Residue replacements in a nanobody against an ASCH domain-containing protein

The target is an ASCH domain-containing protein from Cellulosilyticum.

Target sequence: MGEENKVKTVLISVHEKYWHMIKNGEKTLEIRKTKPAGIEYPFKVLCYVTGGKGIQGEFICKGTLVTNVFQQLCNRSYLSLYELFAYANGKDLVAWDVSSVKSYDIPIQIEEVGINRAPQSWGYIK

Starting nanobody, numbered sequentially rather than by an antibody scheme: QVQLQESGGGLVQAGGSLRLSCAASGSISSINATGWYRQAPGKQRELLASIYSNGGTYYADSVKDRFTISRDNAKNTVYLQINSLKPEDTAVYYCNSLRIRGALGSDVYWGQGTQVTVSS

Structure prediction before any mutation:
Amino acid sequence: MGEENKVKTVLISVHEKYWHMIKNGEKTLEIRKTKPAGIEYPFKVLCYVTGGKGIQGEFICKGTLVTNVFQQLCNRSYLSLYELFAYANGKDLVAWDVSSVKSYDIPIQIEEVGINRAPQSWGYIK
Amino acid sequence: QVQLQESGGGLVQAGGSLRLSCAASGSISSINATGWYRQAPGKQRELLASIYSNGGTYYADSVKDRFTISRDNAKNTVYLQINSLKPEDTAVYYCNSLRIRGALGSDVYWGQGTQVTVSS
């Protein structure tokens, strides 16, 4: 035994509008189509702001919910049913809990966390 | 860019019908959803019906039995058939389209609106 650590940190790509809502404490659910496999809660999420704006902060995810009942996601995600249905395109969604948000004064570059390319949605960090 | 132009509004007697059209032009190949909203003076804008790239549709409970959304891909046009109209349906009707860019980032496009007035 004594070989591998479990995944503790993931990186998401997030648009600047929603990063600001997370940073301000407004958006407390992040909506994706998948979640990390074999996950231990809580885990850390680094937030890469799209458009080359670097990793600007982090949050702690205390849990995820897989659901096809999107009405419950609207208030905390700041997304309409219309947006949620358009994103889901007939599939379930995964709500990631957003807590303990931390904003960085100076953005971290993705290369500094061992990543060559920003993920389309999210990816593991070692 | 995507441009949306609504048409088909007007004045109609209660119990009447209209067909609203939302014609899309520009960079339309990646539109994920088109929806119809309305807004009466002093009220919040509300979603009435939407159609998605997979062909699925949604209707608000308030209009479910009276409104029908449909799409003609050859004309790049989404229609809203609005039947059994009531004075409370009086509003400006807006077309909206979404282009999804990855992780729930979206480009949002609105038309200018078309007035529907239902007389009693």

All structures and changes in binding described here are computed, not measured.

What do L98V and I100G do together in the binder's CDR3?

Result: Predicted affinity falls sharply, and the starting design remains the incumbent. L98 lies against the target's helical residues Y82 and E83, and I100 against its A86. Both replacements remove nonpolar surface, which may leave that helix poorly covered. The variant cannot be placed reliably, and the two effects cannot be separated.

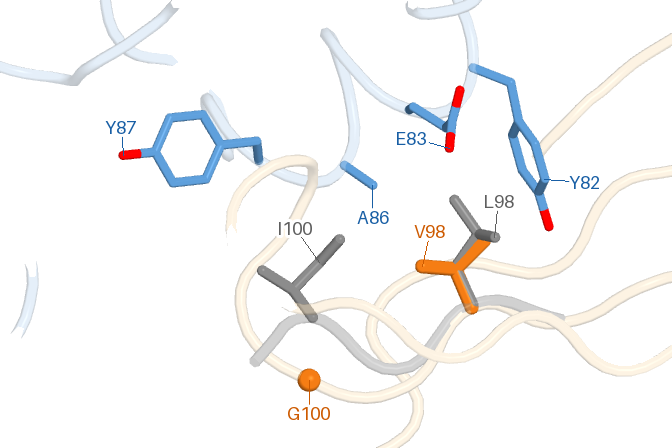
L98V and I100G overlaid on the earlier pose, with old side chains gray, new ones orange and target Y82, E83, A86 and Y87 blue. These views use one predicted model apiece and draw its polar contacts as dashes; the description keeps to bonds found in a majority of the models.

How does N96H, at the base of CDR3, fare?

Result: It is predicted to be very harmful. N96 rests against target Y82 and hydrogen-bonds to it through both backbone and side chain. Histidine yields no dependable complex, perhaps because its larger ring cannot reproduce the amide's geometry.

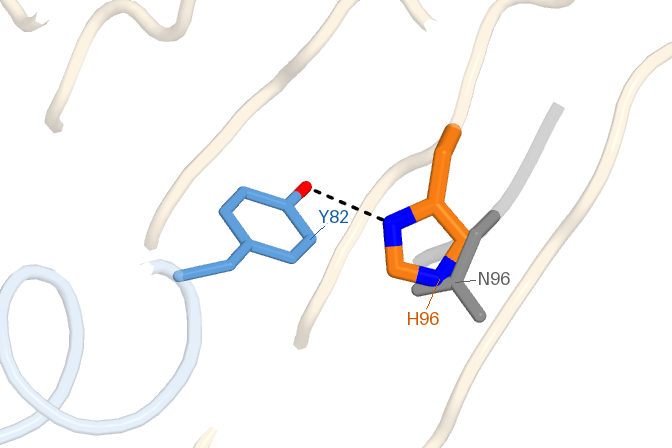
Binder N96H beside target Y82.

What follows from pairing L98A with G102S in CDR3?

Result: Predicted binding is much weaker, with no trustworthy bound structure. Alanine probably cannot cover target Y82 and E83 as leucine does. G102 only grazes target Y87, but serine could alter the loop's shape, so either replacement may contribute.

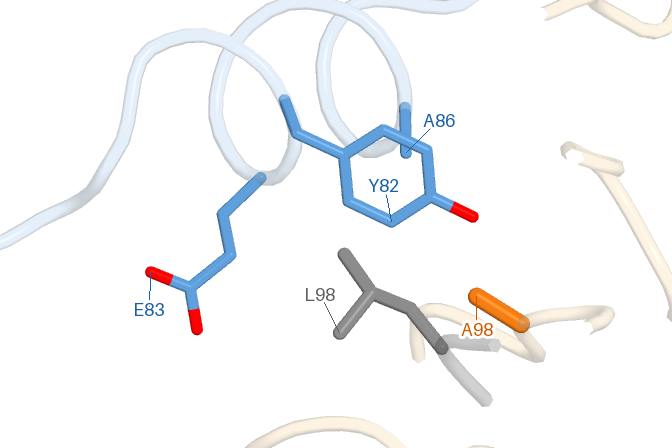
Binder L98A with target Y82, E83 and A86.

What happens with Y52R in CDR2 and S106D in CDR3?

Result: The pair underperforms the incumbent in silico. Y52 meets target Y82, F85 and A86, whereas arginine keeps only F85 and A86. S106 brushes target H15 and E83, and aspartate brushes just H15. Binder A33, N54 and Y58 gain contacts with target A86, N89 and F85 respectively, without making up the difference. Lost aromatic packing against Y82 is a plausible cause, though it is not isolated.

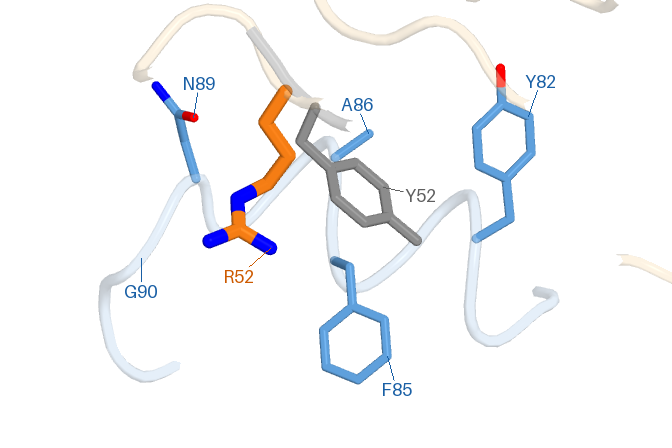
Binder Y52R among target Y82, F85, A86, N89 and G90.

Does V108D in CDR3 make a difference?

Result: Predicted affinity is essentially unchanged, and the incumbent stays. Neither valine nor aspartate makes lasting contact with the target. A hydrogen bond appears between binder S106 and target E83, with no evident benefit.

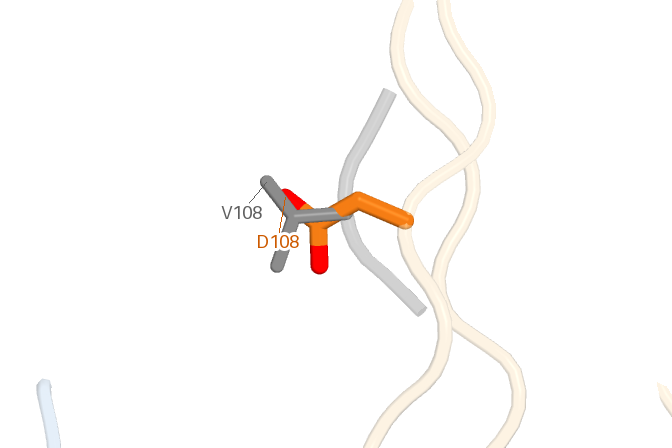
Binder V108D, with no target residue near enough to draw.

What is the effect of I100W in CDR3?

Result: Predicted affinity drops steeply. Isoleucine sits against target A86, while the tryptophan variant finds no convincing placement. The broad indole ring may be too large for the space beside the helix.

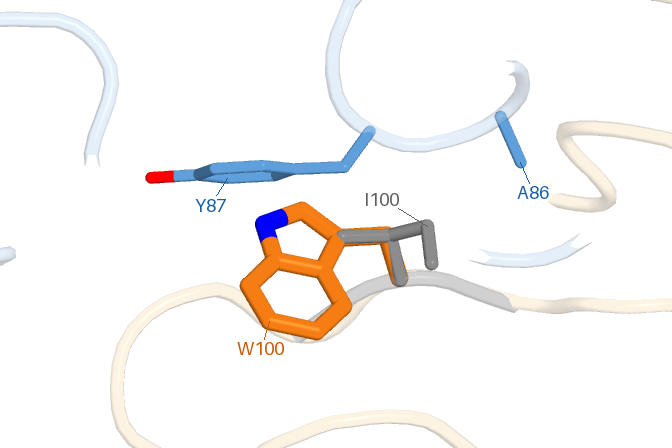
Binder I100W overlaid on the earlier pose near target A86 and Y87.

How do L98V and G105V behave together in CDR3?

Result: They underperform badly in silico, leaving the binding mode uncertain. In the incumbent, L98 contacts target Y82 and E83, and the G105 backbone hydrogen-bonds to target H15. Valine shortens the first side chain and may restrict the backbone at the second position, but their shares of the loss are unknown.

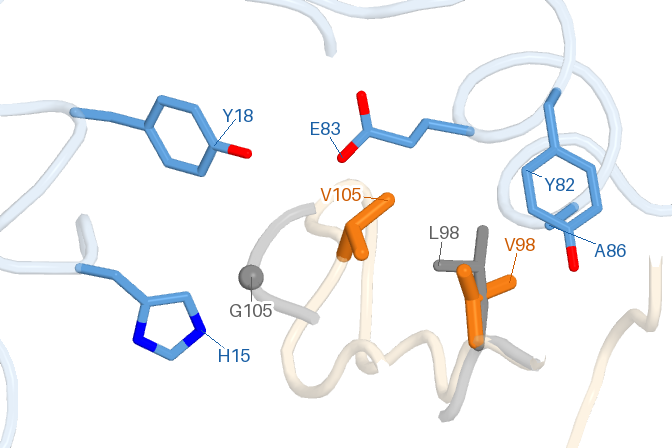
Binder L98V and G105V overlaid on the earlier pose with target H15, Y18, Y82, E83 and A86.

What if CDR2 takes both S50D and S53E?

Result: Predicted binding weakens greatly. S50 is tucked against target Y82, and S53 hydrogen-bonds to target N89. No reliable complex emerges with the acids. Burying a charge beside the aromatic ring could be costly, although glutamate may also interfere.

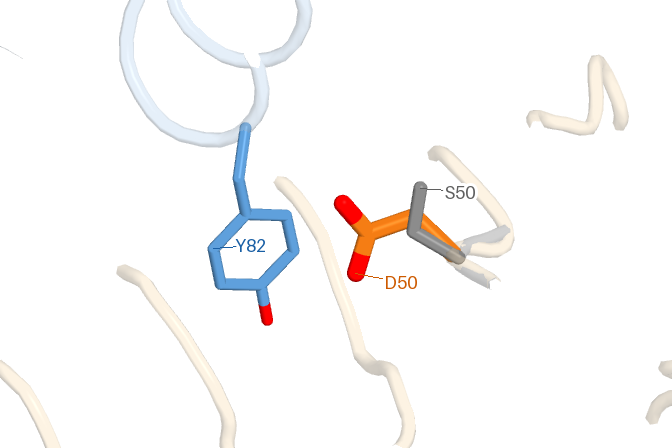
Binder S50D overlaid on the earlier pose beside target Y82.

What comes of A33L in CDR1 with A103K in CDR3?

Result: The combination is predicted to be severely harmful. A33 touches target Y82 and forms a backbone hydrogen bond with it, while A103 lies against target R32. The variant has no credible placement. Leucine might crowd Y82, and lysine might be too long or be repelled by R32.

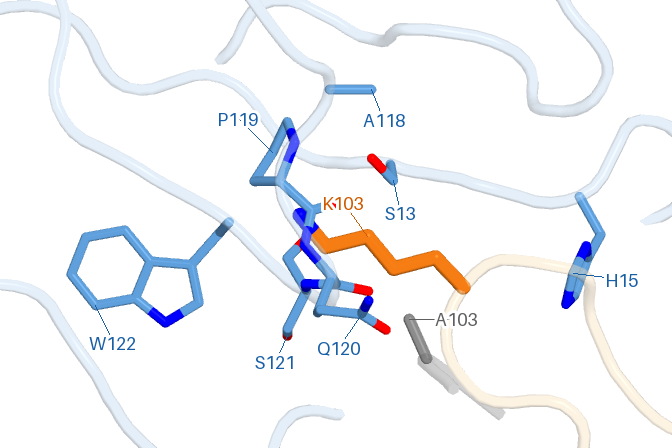
Binder A103K overlaid on the earlier pose near target S13, H15 and A118 through W122.

What does L98V do alone?

Result: Predicted affinity falls a long way, and no well-defined complex forms. This replacement is therefore enough to damage the starting design, probably because valine lacks leucine's reach across target Y82 and E83. The earlier pairs containing it consequently say little about I100G or G105V.

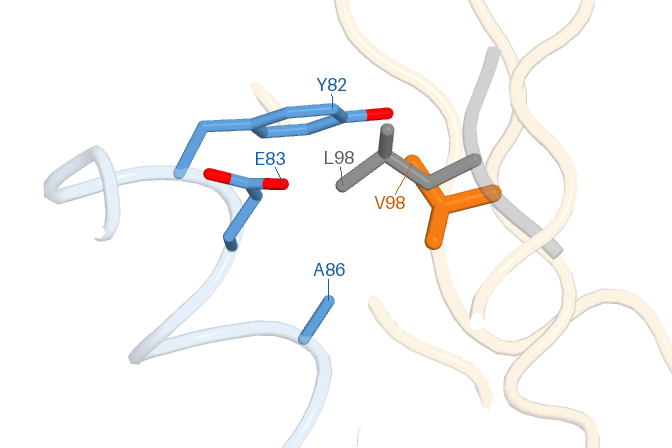
Binder L98V facing target Y82, E83 and A86.

How does the binder respond to A33V in CDR1 and R101W in CDR3?

Result: It falls far behind the incumbent in silico. A33 fits against target Y82, and R101 hydrogen-bonds through its backbone to target H15. Branching at 33 or a bulky ring at 101 could disturb these contacts, but the modelled complex is too uncertain to tell.

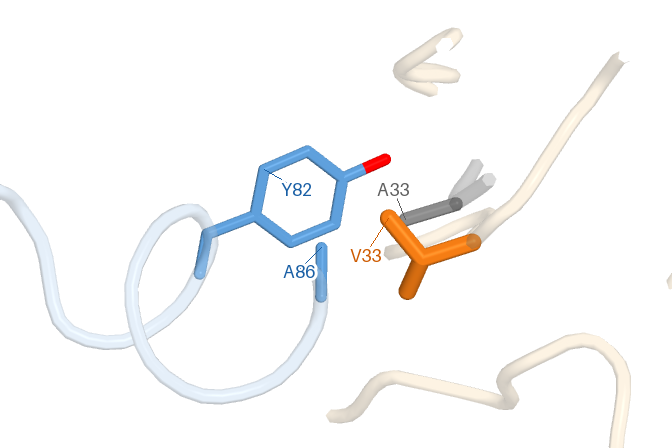
Binder A33V near target Y82 and A86.

What happens when G102P accompanies V108D in CDR3?

Result: Predicted affinity rises, and both replacements enter the new incumbent. Where glycine skims target Y87, proline settles against target Q120. Binder A103 gains contact with target S13, and binder S106 hydrogen-bonds to target E83. Meanwhile, binder Y37 loses its packing with target Y82, and binder G105 its backbone bond to target H15. Since V108D alone is neutral, proline is the likelier contributor, perhaps by stiffening the loop while adding contact surface.

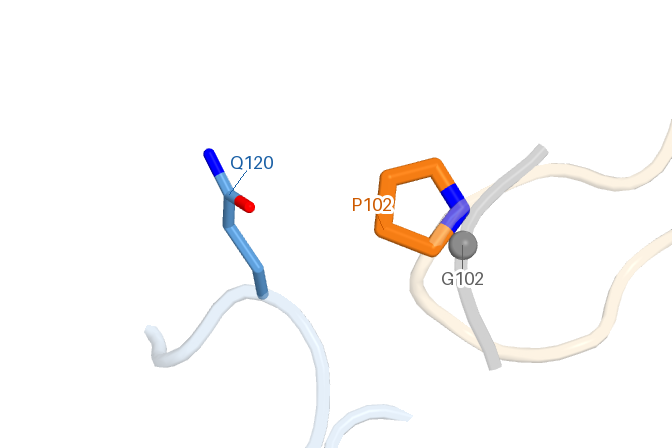
Binder G102P beside target Q120.

On this incumbent, what does A103R in CDR3 do?

Result: Predicted binding is weaker, so alanine stays. It nestles against the target's strand residues S13 and V14, whereas arginine lies against target T50. Binder A33 gains a backbone hydrogen bond to target Y82, and binder Y58 meets target L81, but these do not compensate. The strand seems to suit a small side chain.

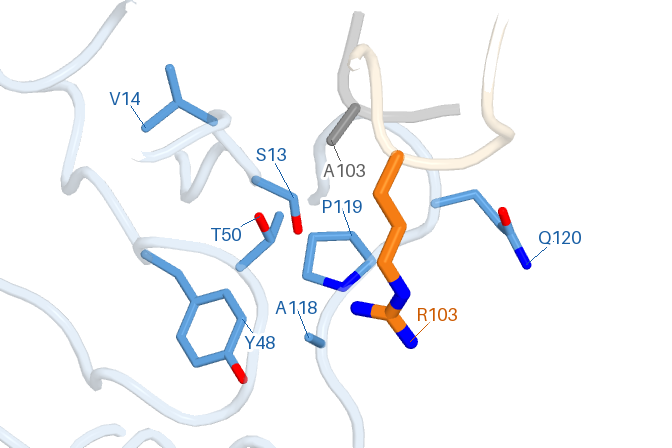
Binder A103R with nearby target residues including S13, V14, Y48 and T50.

What does S106D in CDR3 do as a single replacement?

Result: Predicted affinity rises sharply, and this variant becomes the incumbent. Serine's hydrogen bond to target E83 gives way to a salt bridge with target K17, plus hydrogen bonding and packing with target Y18. A carboxylate complements both lysine's positive charge and tyrosine's hydroxyl, which probably explains the gain. Elsewhere, binder N32 and A33 meet target A86, and binder Y37 returns to target Y82. Binder I100, P102 and L104 lose their packing with target A86, Q120 and I31 respectively.

In the earlier step with Y52R, the same aspartate engages neither K17 nor Y18. Y52R may mask its value there, or it may need the proline-containing loop to position it.

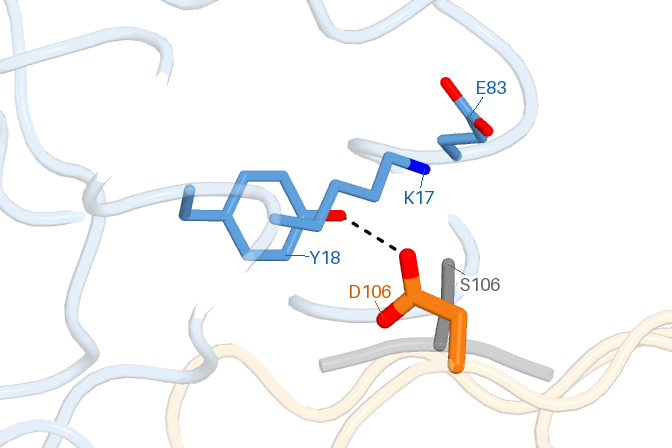
Binder S106D with target K17, Y18 and E83.

How does S53D in CDR2 fare alongside L98V in CDR3?

Result: The pair is predicted to be harmless but no improvement, and it is not kept. D53 only grazes target N89, where serine forms a hydrogen bond. V98 retains target Y82 but gives up E83 and A86, and binder N96 stops packing against Y82. Since L98V is so damaging in the starting design, the remodelled CDR3 may now cushion the loss, although compensation by S53D cannot be excluded.

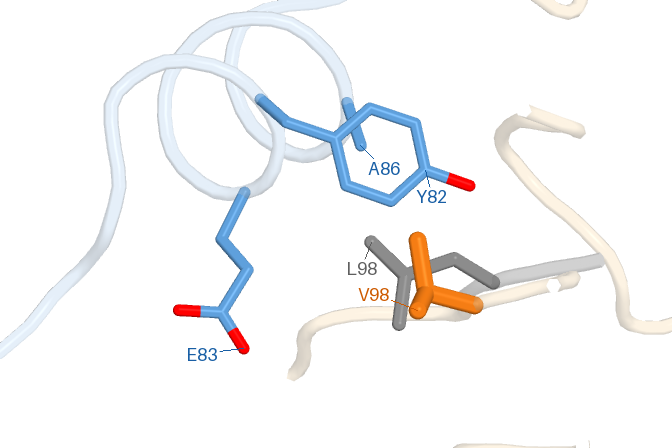
Binder L98V alongside target Y82, E83 and A86.

The best design overall carries G102P, S106D and V108D. It far outperforms the starting nanobody in silico, and its interface is modelled with confidence.

Final sequence: QVQLQESGGGLVQAGGSLRLSCAASGSISSINATGWYRQAPGKQRELLASIYSNGGTYYADSVKDRFTISRDNAKNTVYLQINSLKPEDTAVYYCNSLRIRPALGDDDYWGQGTQVTVSS

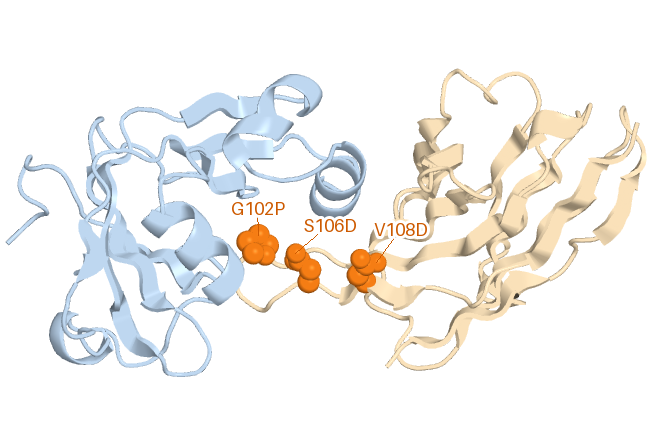
The final complex, with the target pale blue, the binder pale orange and side chains that differ from the start as orange spheres.

The predictions favor a binder that closely surrounds target Y82, using A33, the G35 backbone, Y37, L47, S50, Y52, N96 and L98. This arrangement appears to suit small residues at 33 and 50, an aromatic ring at 52, an amide at 96 and leucine at 98. Binder I100 adds aliphatic packing along the same helix, while S53 and N54 offer hydrogen bonds to target N89. Further along CDR3, the predictions favor proline at 102, alanine at 103 beside target S13 and H15, and especially aspartate at 106 facing target K17 and Y18. Position 108 accepts valine or aspartate.

The clearest replacements to avoid in the binder are histidine at 96, tryptophan at 100 and arginine at 103. Shortening L98 is risky, being tolerated only in the improved design alongside S53D. Larger residues at 33, an acid at 50 and arginine at 52 also look unfavorable, though that evidence comes only from paired replacements.